User: The target is single-stranded DNA-binding protein, which coats and protects exposed DNA strands.

Target sequence: MASYNRVILVGNLTRAPEMRHAPSGTAVTNFRMAVSETFRDRKSGQPREVVCYVDVAVWDRQAETCNQYLTKGSPVLVEGRLVYDEWKNPQGETRNRLSVRADRVQFLAGGGQRRQEEPAGEGQAPAPAPGAAREAPAAAPRSEGATNVEQGSRDEDDLPF

Starting minibinder, 63 residues: HYTKEELEFISYFYELASKYLSPELVEYFIREALKMYKEYKKNPEKDEDDLYYDVYEYLKILQ

Modelled complex:
């Protein structure tokens, strides 16, 4: 009866996106992103990185913009929902995959700029400067990665909160 | 024309797509799926599950 399915991810593309069109003109772009987290290993005390790889599908107009502006390594924010697929391989084995169908993709490094848009002099402050840069609006509700500004027909989730 | 592996791939997806698509779209889908298969063979970063996932996603867009 009641259900809710939402995923929000921030990470980097592991390779260039791949776009395909149907004869109708509908487009899909697929990419894989890496979502990584660093923490201290309790046994050794050394930093340890854990990476989650996620397949993302983007449809229609966003598929075209993702394919146009994203490349390997591009930082993105993806909001969407989990999708479960099953198939049988030629040996008759059931295979499956959880993936994300994106409702929204925001480009965190900005399009077309060199990696220098973030001042590299800061050592570890790369383009995805988290709290300050992307939506800038730590306070403001307007995030506008991909002209996704509340289109009016967007659900009731137009609220900043 | 096709290798044994290609024929198995084609047969599987032809049967699957025929449940959802018109005959004309099935033919179109199979041609595109074969392009995906050939790309997959060239890409060491993709495995068979990636190939099938990509093809299933494409089938959805055609429905």
């Amino acid at each position: 009866m009641a259900s809710y399915n939402r995923v929000i991810l921030v990470g980097n593309l592991t390779r260039a996106p791949e776009m395909r069109h149907a004869p109708s003109g509908t487009a899909v772009t697929n990419f894989r992103m890496a979502v990584s987290e660093t923490f201290r290993d309790r046994k050794s005390g050394q930093p340890r990185e854990v990476v989650c790889y996620v397949d993302v599908a983007v449809w229609d107009r966003q598929a075209e913009t993702c394919n146009q502006y994203l490349t390997k390594g591009s930082p993105v924010l993806v909001e969407g929902r989990l999708v479960y697929d099953e198939w049988k391989n030629p040996q008759g084995e059931t295979r499956n995959r959880l993936s994300v169908r994106a409702d929204r993709v925001q480009f965190l490094a900005g399009g077309g700029q060199r990696r220098q848009e973030e001042p590299a002099g800061e050592g570890q402050a790369p383009a995805p400067a988290p709290g300050a840069a992307r939506e800038a609006p730590a306070a403001a509700p307007r995030s506008e990665g991909a002209t996704n500004v509340e289109q009016g027909s967007r659900d009731e989730d137009d609220l900043p909160f | 024309h096709y290798t044994k592996e290609e024929l198995e791939f084609i047969s599987y997806f032809y049967e699957l797509a025929s449940k959802y698509l018109s005959p004309e779209l099935v033919e179109y889908f199979i041609r595109e799926a074969l392009k995906m298969y050939k790309e997959y063979k060239k890409n060491p970063e993709k495995d068979e599950d990636d190939l099938y996932y990509d093809v299933y996603e494409y089938l959805k867009i055609l429905q």

Where does the binder sit?

Advisor: It lies across the target's strands and nearby loops, mostly through its third helix. Everything said here about structures and binding comes from computation, not measurement. Each step mutates the template, the best design so far, and is compared with it.

User: Describe the change in predicted affinity resulting from K46→A/E48→D.

Advisor: Predicted affinity falls. The binder's loop residue K46 rests against target R15 and forms a salt bridge with target E18, and alanine does neither. In helix 3, E48 only grazes target N89, P90 and Q91, and the shorter aspartate makes no lasting contact. The lost bridge is a plausible cause, though the mutations aren't separated.

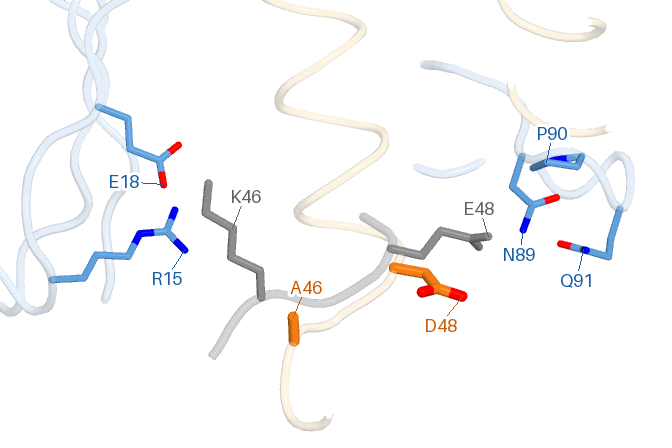
K46→A/E48→D near target R15, E18 and P90, with old side chains gray, new ones orange and target residues blue. The close-ups each come from a single predicted structure, whose polar contacts are dashed; the text follows the consensus of the predictions, so the two can differ.

User: Should I expect M36→N/D50→T to boost binding?

Advisor: No, expect a steep decline. In the template, M36 on helix 2 lies against target R20, while D50 on helix 3 pairs with target R32 and R97. The variant cannot be placed reliably, so blaming lost packing or lost charge is only an inference.

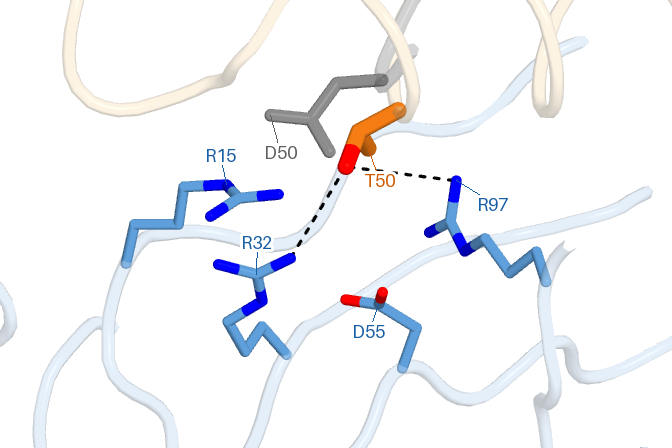
D50→T with target R15, R32, D55 and R97.

User: Tell me if E45→G/D50→T compromises binding.

Advisor: Yes, predicted binding is compromised. The binder's loop loses a glancing contact between E45 and target R15. T50 hydrogen-bonds to target R32, but a neutral hydroxyl cannot replace aspartate's salt bridges. The binder also shifts, taking its Y56 off target W87. Lost charge probably matters, although glycine may loosen the loop too.

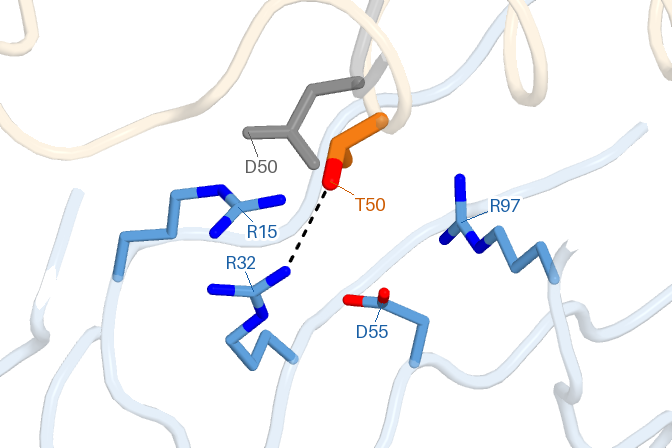
D50→T among target R15, R32, D55 and R97.

User: Is the D49→H/Y58→L variant predicted to bind the target more strongly?

Advisor: No, it is predicted to bind more weakly. Both positions are on helix 3. H49 touches target W87, R95 and R97 and gains hydrogen bonds, but gives up the salt bridge to R95. Binder Y58 lies against target R20 and H21, hydrogen-bonding to the latter's backbone, and leucine keeps none of this. Either loss could be responsible.

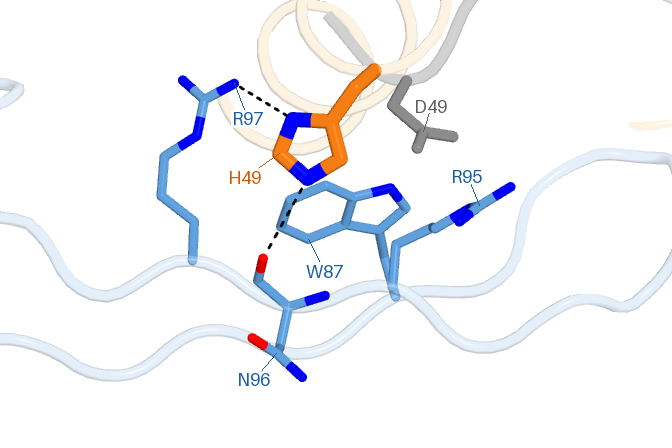
D49→H with target W87, R95, N96 and R97, the old binder overlaid on the new pose.

User: Classify the Y12→F variant as affinity-enhancing, affinity-reducing, or neutral toward the target.

Advisor: Affinity-enhancing, by prediction, so it becomes the template. Y12 on helix 1 touches target K88 and hydrogen-bonds to its backbone. Without the hydroxyl, the ring settles against target N89 and P90. The binder shifts, bringing its Y53 onto target D85 and W87, while its Y56 takes up a hydrogen bond to the K88 backbone. This reseating may explain the gain.

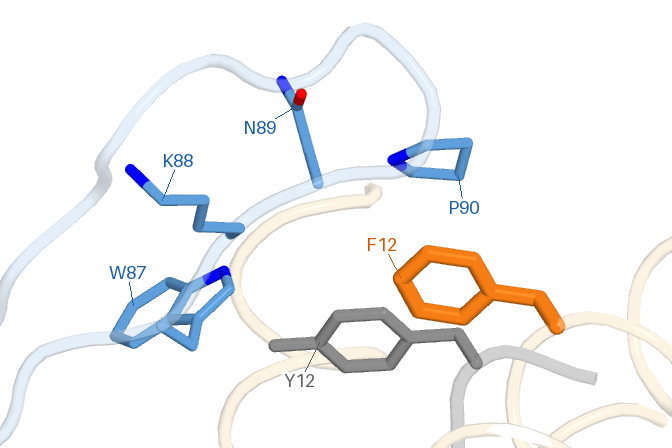
Y12→F with target W87, K88, N89 and P90.

User: Categorise Y56→H: affinity-enhancing, affinity-reducing, or affinity-neutral.

Advisor: Affinity-neutral in the predictions, so the template stays. Histidine at this helix 3 position still leans on target W87 but loses the bond to the target's K88 backbone, suggesting that bond is dispensable.

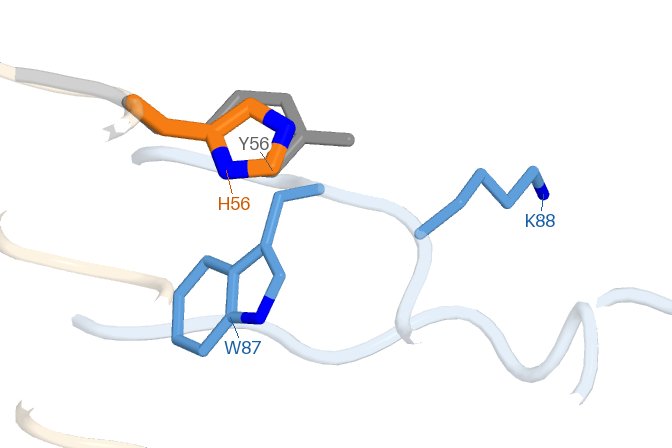
Y56→H with target W87 and K88, the old binder overlaid on the new pose.

User: Describe the change in predicted affinity resulting from L25→I/E57→V.

Advisor: Predicted affinity holds steady, and neither mutation is kept. On helix 2, isoleucine meets target P23 as leucine does. On helix 3, valine loses E57's hydrogen bond to target N30 and only brushes target D85. New contacts between binder Y56 and target E86 may compensate.

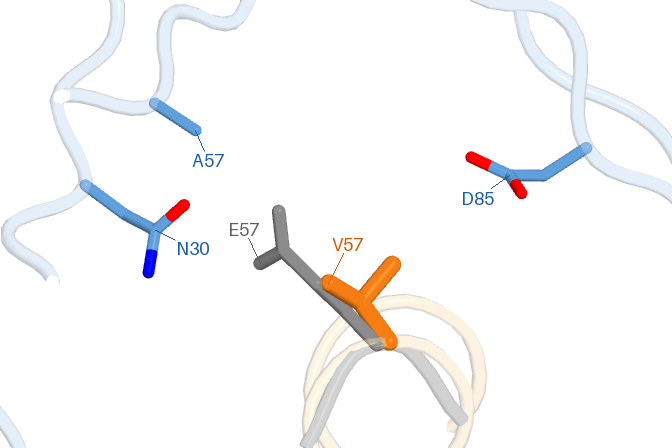
E57→V with target N30, A57 and D85.

User: Should I expect Y56→E to boost binding?

Advisor: No, expect a decline. Glutamate still reaches target W87 but loses the bond to the target's K88 backbone. Histidine loses that bond harmlessly, so the likelier problem is a negative charge beside the tryptophan ring and near target D85.

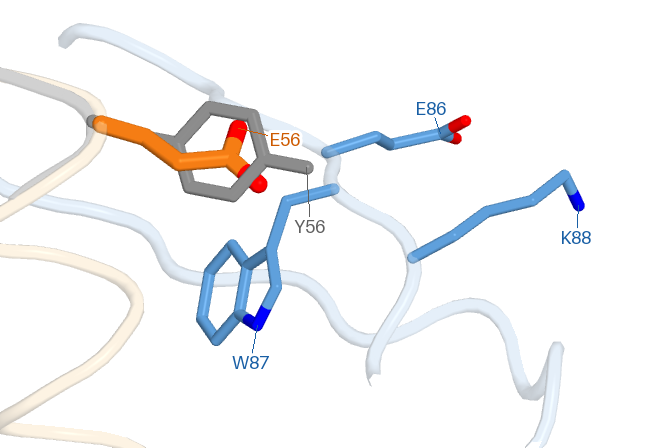
Y56→E with target E86, W87 and K88, the old binder overlaid on the new pose.

User: Tell me if K46→R compromises binding.

Advisor: Yes, modelled binding is compromised. Arginine preserves the salt bridge to target E18, but where lysine nestles against target R15, arginine brings its positive charge close to it. Repulsion is a reasonable explanation.

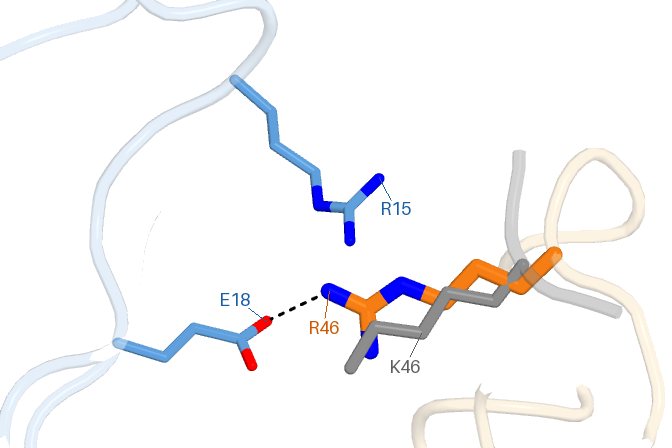
K46→R with target R15 and E18.

User: Is the E45→P/Y53→P variant predicted to bind the target more strongly?

Advisor: No, predicted binding is far weaker, with no dependable placement. In this template, binder E45 pairs with target K72, and binder Y53 contacts target D85, W87, R97 and S99. Prolines remove the charge and the aromatic ring. Proline also lacks a backbone hydrogen-bond donor, so P53 may disrupt helix 3.

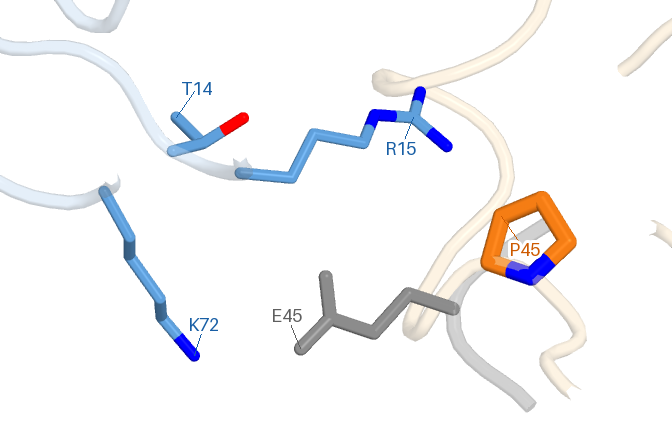
E45→P with target T14, R15 and K72, the variant overlaid on the template's pose.

User: Classify the Y56→D variant as affinity-enhancing, affinity-reducing, or neutral toward the target.

Advisor: Strongly affinity-reducing, by prediction. No trustworthy pose emerges, so the new contacts are unknown. Aspartate carries glutamate's charge on a shorter chain, probably leaving even less nonpolar surface to replace tyrosine against target W87. It also suits helices poorly.

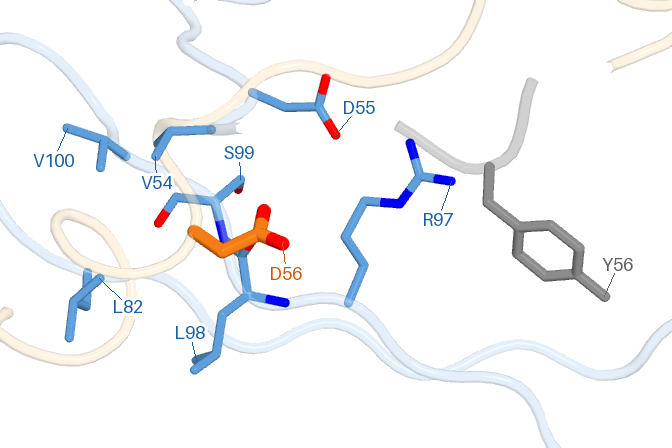
Y56→D with target D55, L82, R97 and S99, the variant overlaid on the template's pose.

User: Categorise L25→V/D50→S: affinity-enhancing, affinity-reducing, or affinity-neutral.

Advisor: Affinity-reducing, with a large predicted drop and an uncertain binding position. In the template, L25 touches target P23, and D50 bridges target R15, R32 and R97. Serine cannot balance that positive cluster. Every variant lacking D50 fares worse, which implicates its charge, though each carries a second mutation.

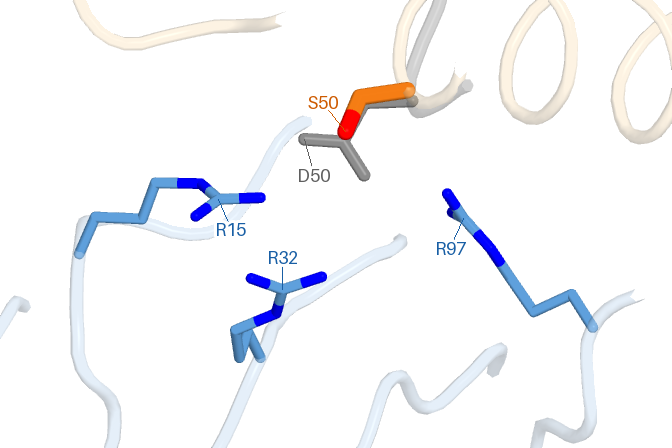
D50→S with target R15, R32 and R97.

User: Describe the change in predicted affinity resulting from Y28→W.

Advisor: Predicted affinity holds steady, so tyrosine stays. Either ring on helix 2 covers target P23. Tryptophan loses tyrosine's hydrogen bond to the target's H21 backbone, apparently at little net cost.

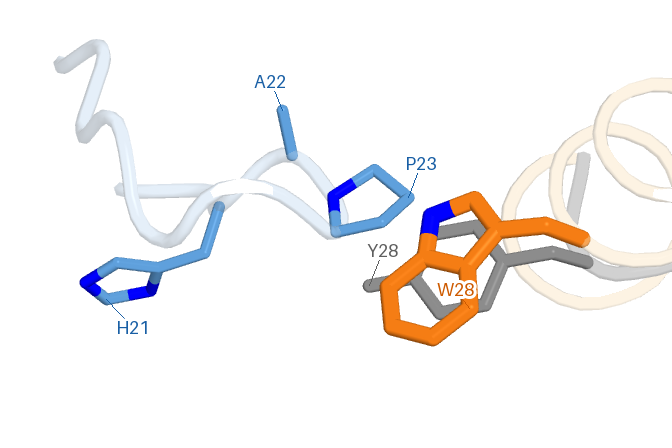
Y28→W with target H21, A22 and P23.

User: Should I expect D49→M to boost binding?

Advisor: No, expect a decline. Methionine keeps contact with target W87, and its backbone hydrogen-bonds to target R97, but the salt bridge to target R95 disappears. Histidine loses that bridge too, suggesting this position favors a negative charge.

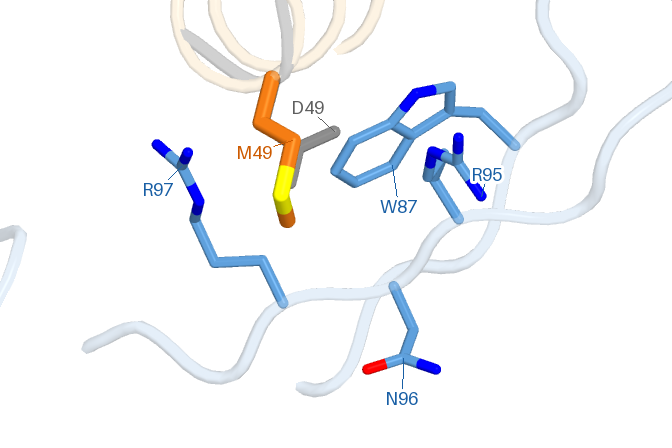
D49→M with target W87, R95, N96 and R97, the old binder overlaid on the new pose.

User: Tell me if S11→R/Y56→L compromises binding.

Advisor: It doesn't; it greatly strengthens predicted binding, and this variant becomes the template. S11 on helix 1 has no stable partner, whereas the long arginine reaches S153 and R154 in the target's tail and hydrogen-bonds to the R154 backbone. Binder L56 offers an uncharged surface to target D85 and W87. As the pose adjusts, binder Y2 meets target F161, and binder F12 moves onto target W87. Engaging the tail may help, but neither mutation can be credited alone.

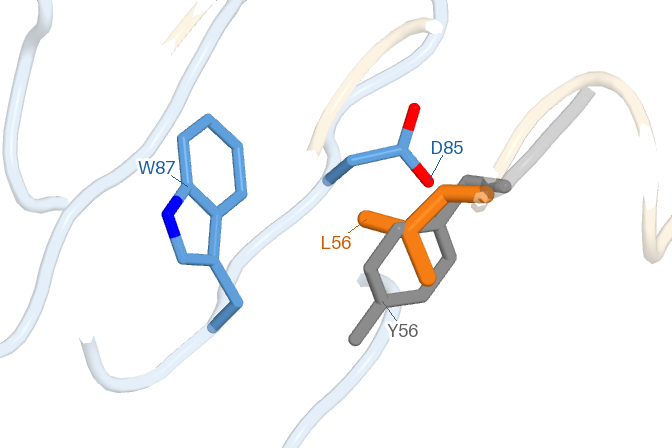
Y56→L with target D85 and W87, the old binder overlaid on the new pose.

User: Is the L7→R/I30→L variant predicted to bind the target more strongly?

Advisor: No, predicted binding is comparable, and the template stays. L7 on helix 1 touches target E156, and I30 on helix 2 touches target F161. Neither replacement holds a contact, and binder I10 also leaves F161. The contacts don't explain why this costs so little.

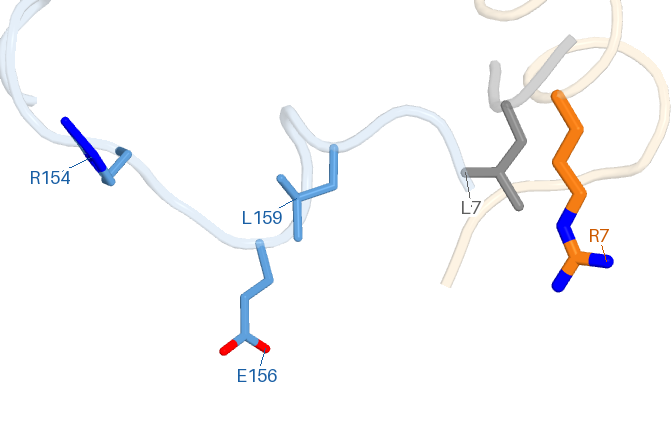
L7→R with target R154, E156 and L159.

User: Which design is best overall, and what does this target want?

Advisor: The best carries S11→R/Y12→F/Y56→L, with far stronger predicted binding than the start and a confidently modelled interface.

Final sequence: HYTKEELEFIRFFYELASKYLSPELVEYFIREALKMYKEYKKNPEKDEDDLYYDVLEYLKILQ

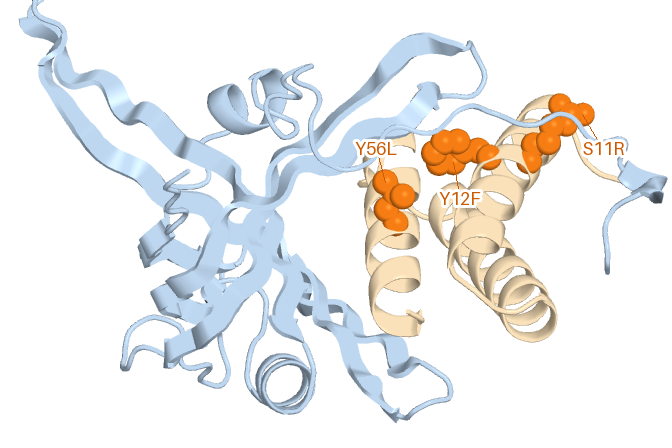
The final complex, target pale blue and binder pale orange, with the S11→R/Y12→F/Y56→L side chains as orange spheres.

The predictions favor a binder anchored by helix 3, with acidic D49 and D50 facing the target's arginines and, in the preceding loop, lysine at 46 pairing with target E18. Binder Y53 and Y58 supply aromatic packing, though neither is changed alone. Around target W87, the predictions favor phenylalanine at 12 and an uncharged side chain at 56. Leucine there does best when paired with arginine at 11, which reaches the target's tail.

Binder positions 7, 25, 28, 30 and 57 tolerate some change. The predictions argue against acids at 56, removing the negative charge at 49 or 50, arginine at 46 and, probably, proline within helix 3.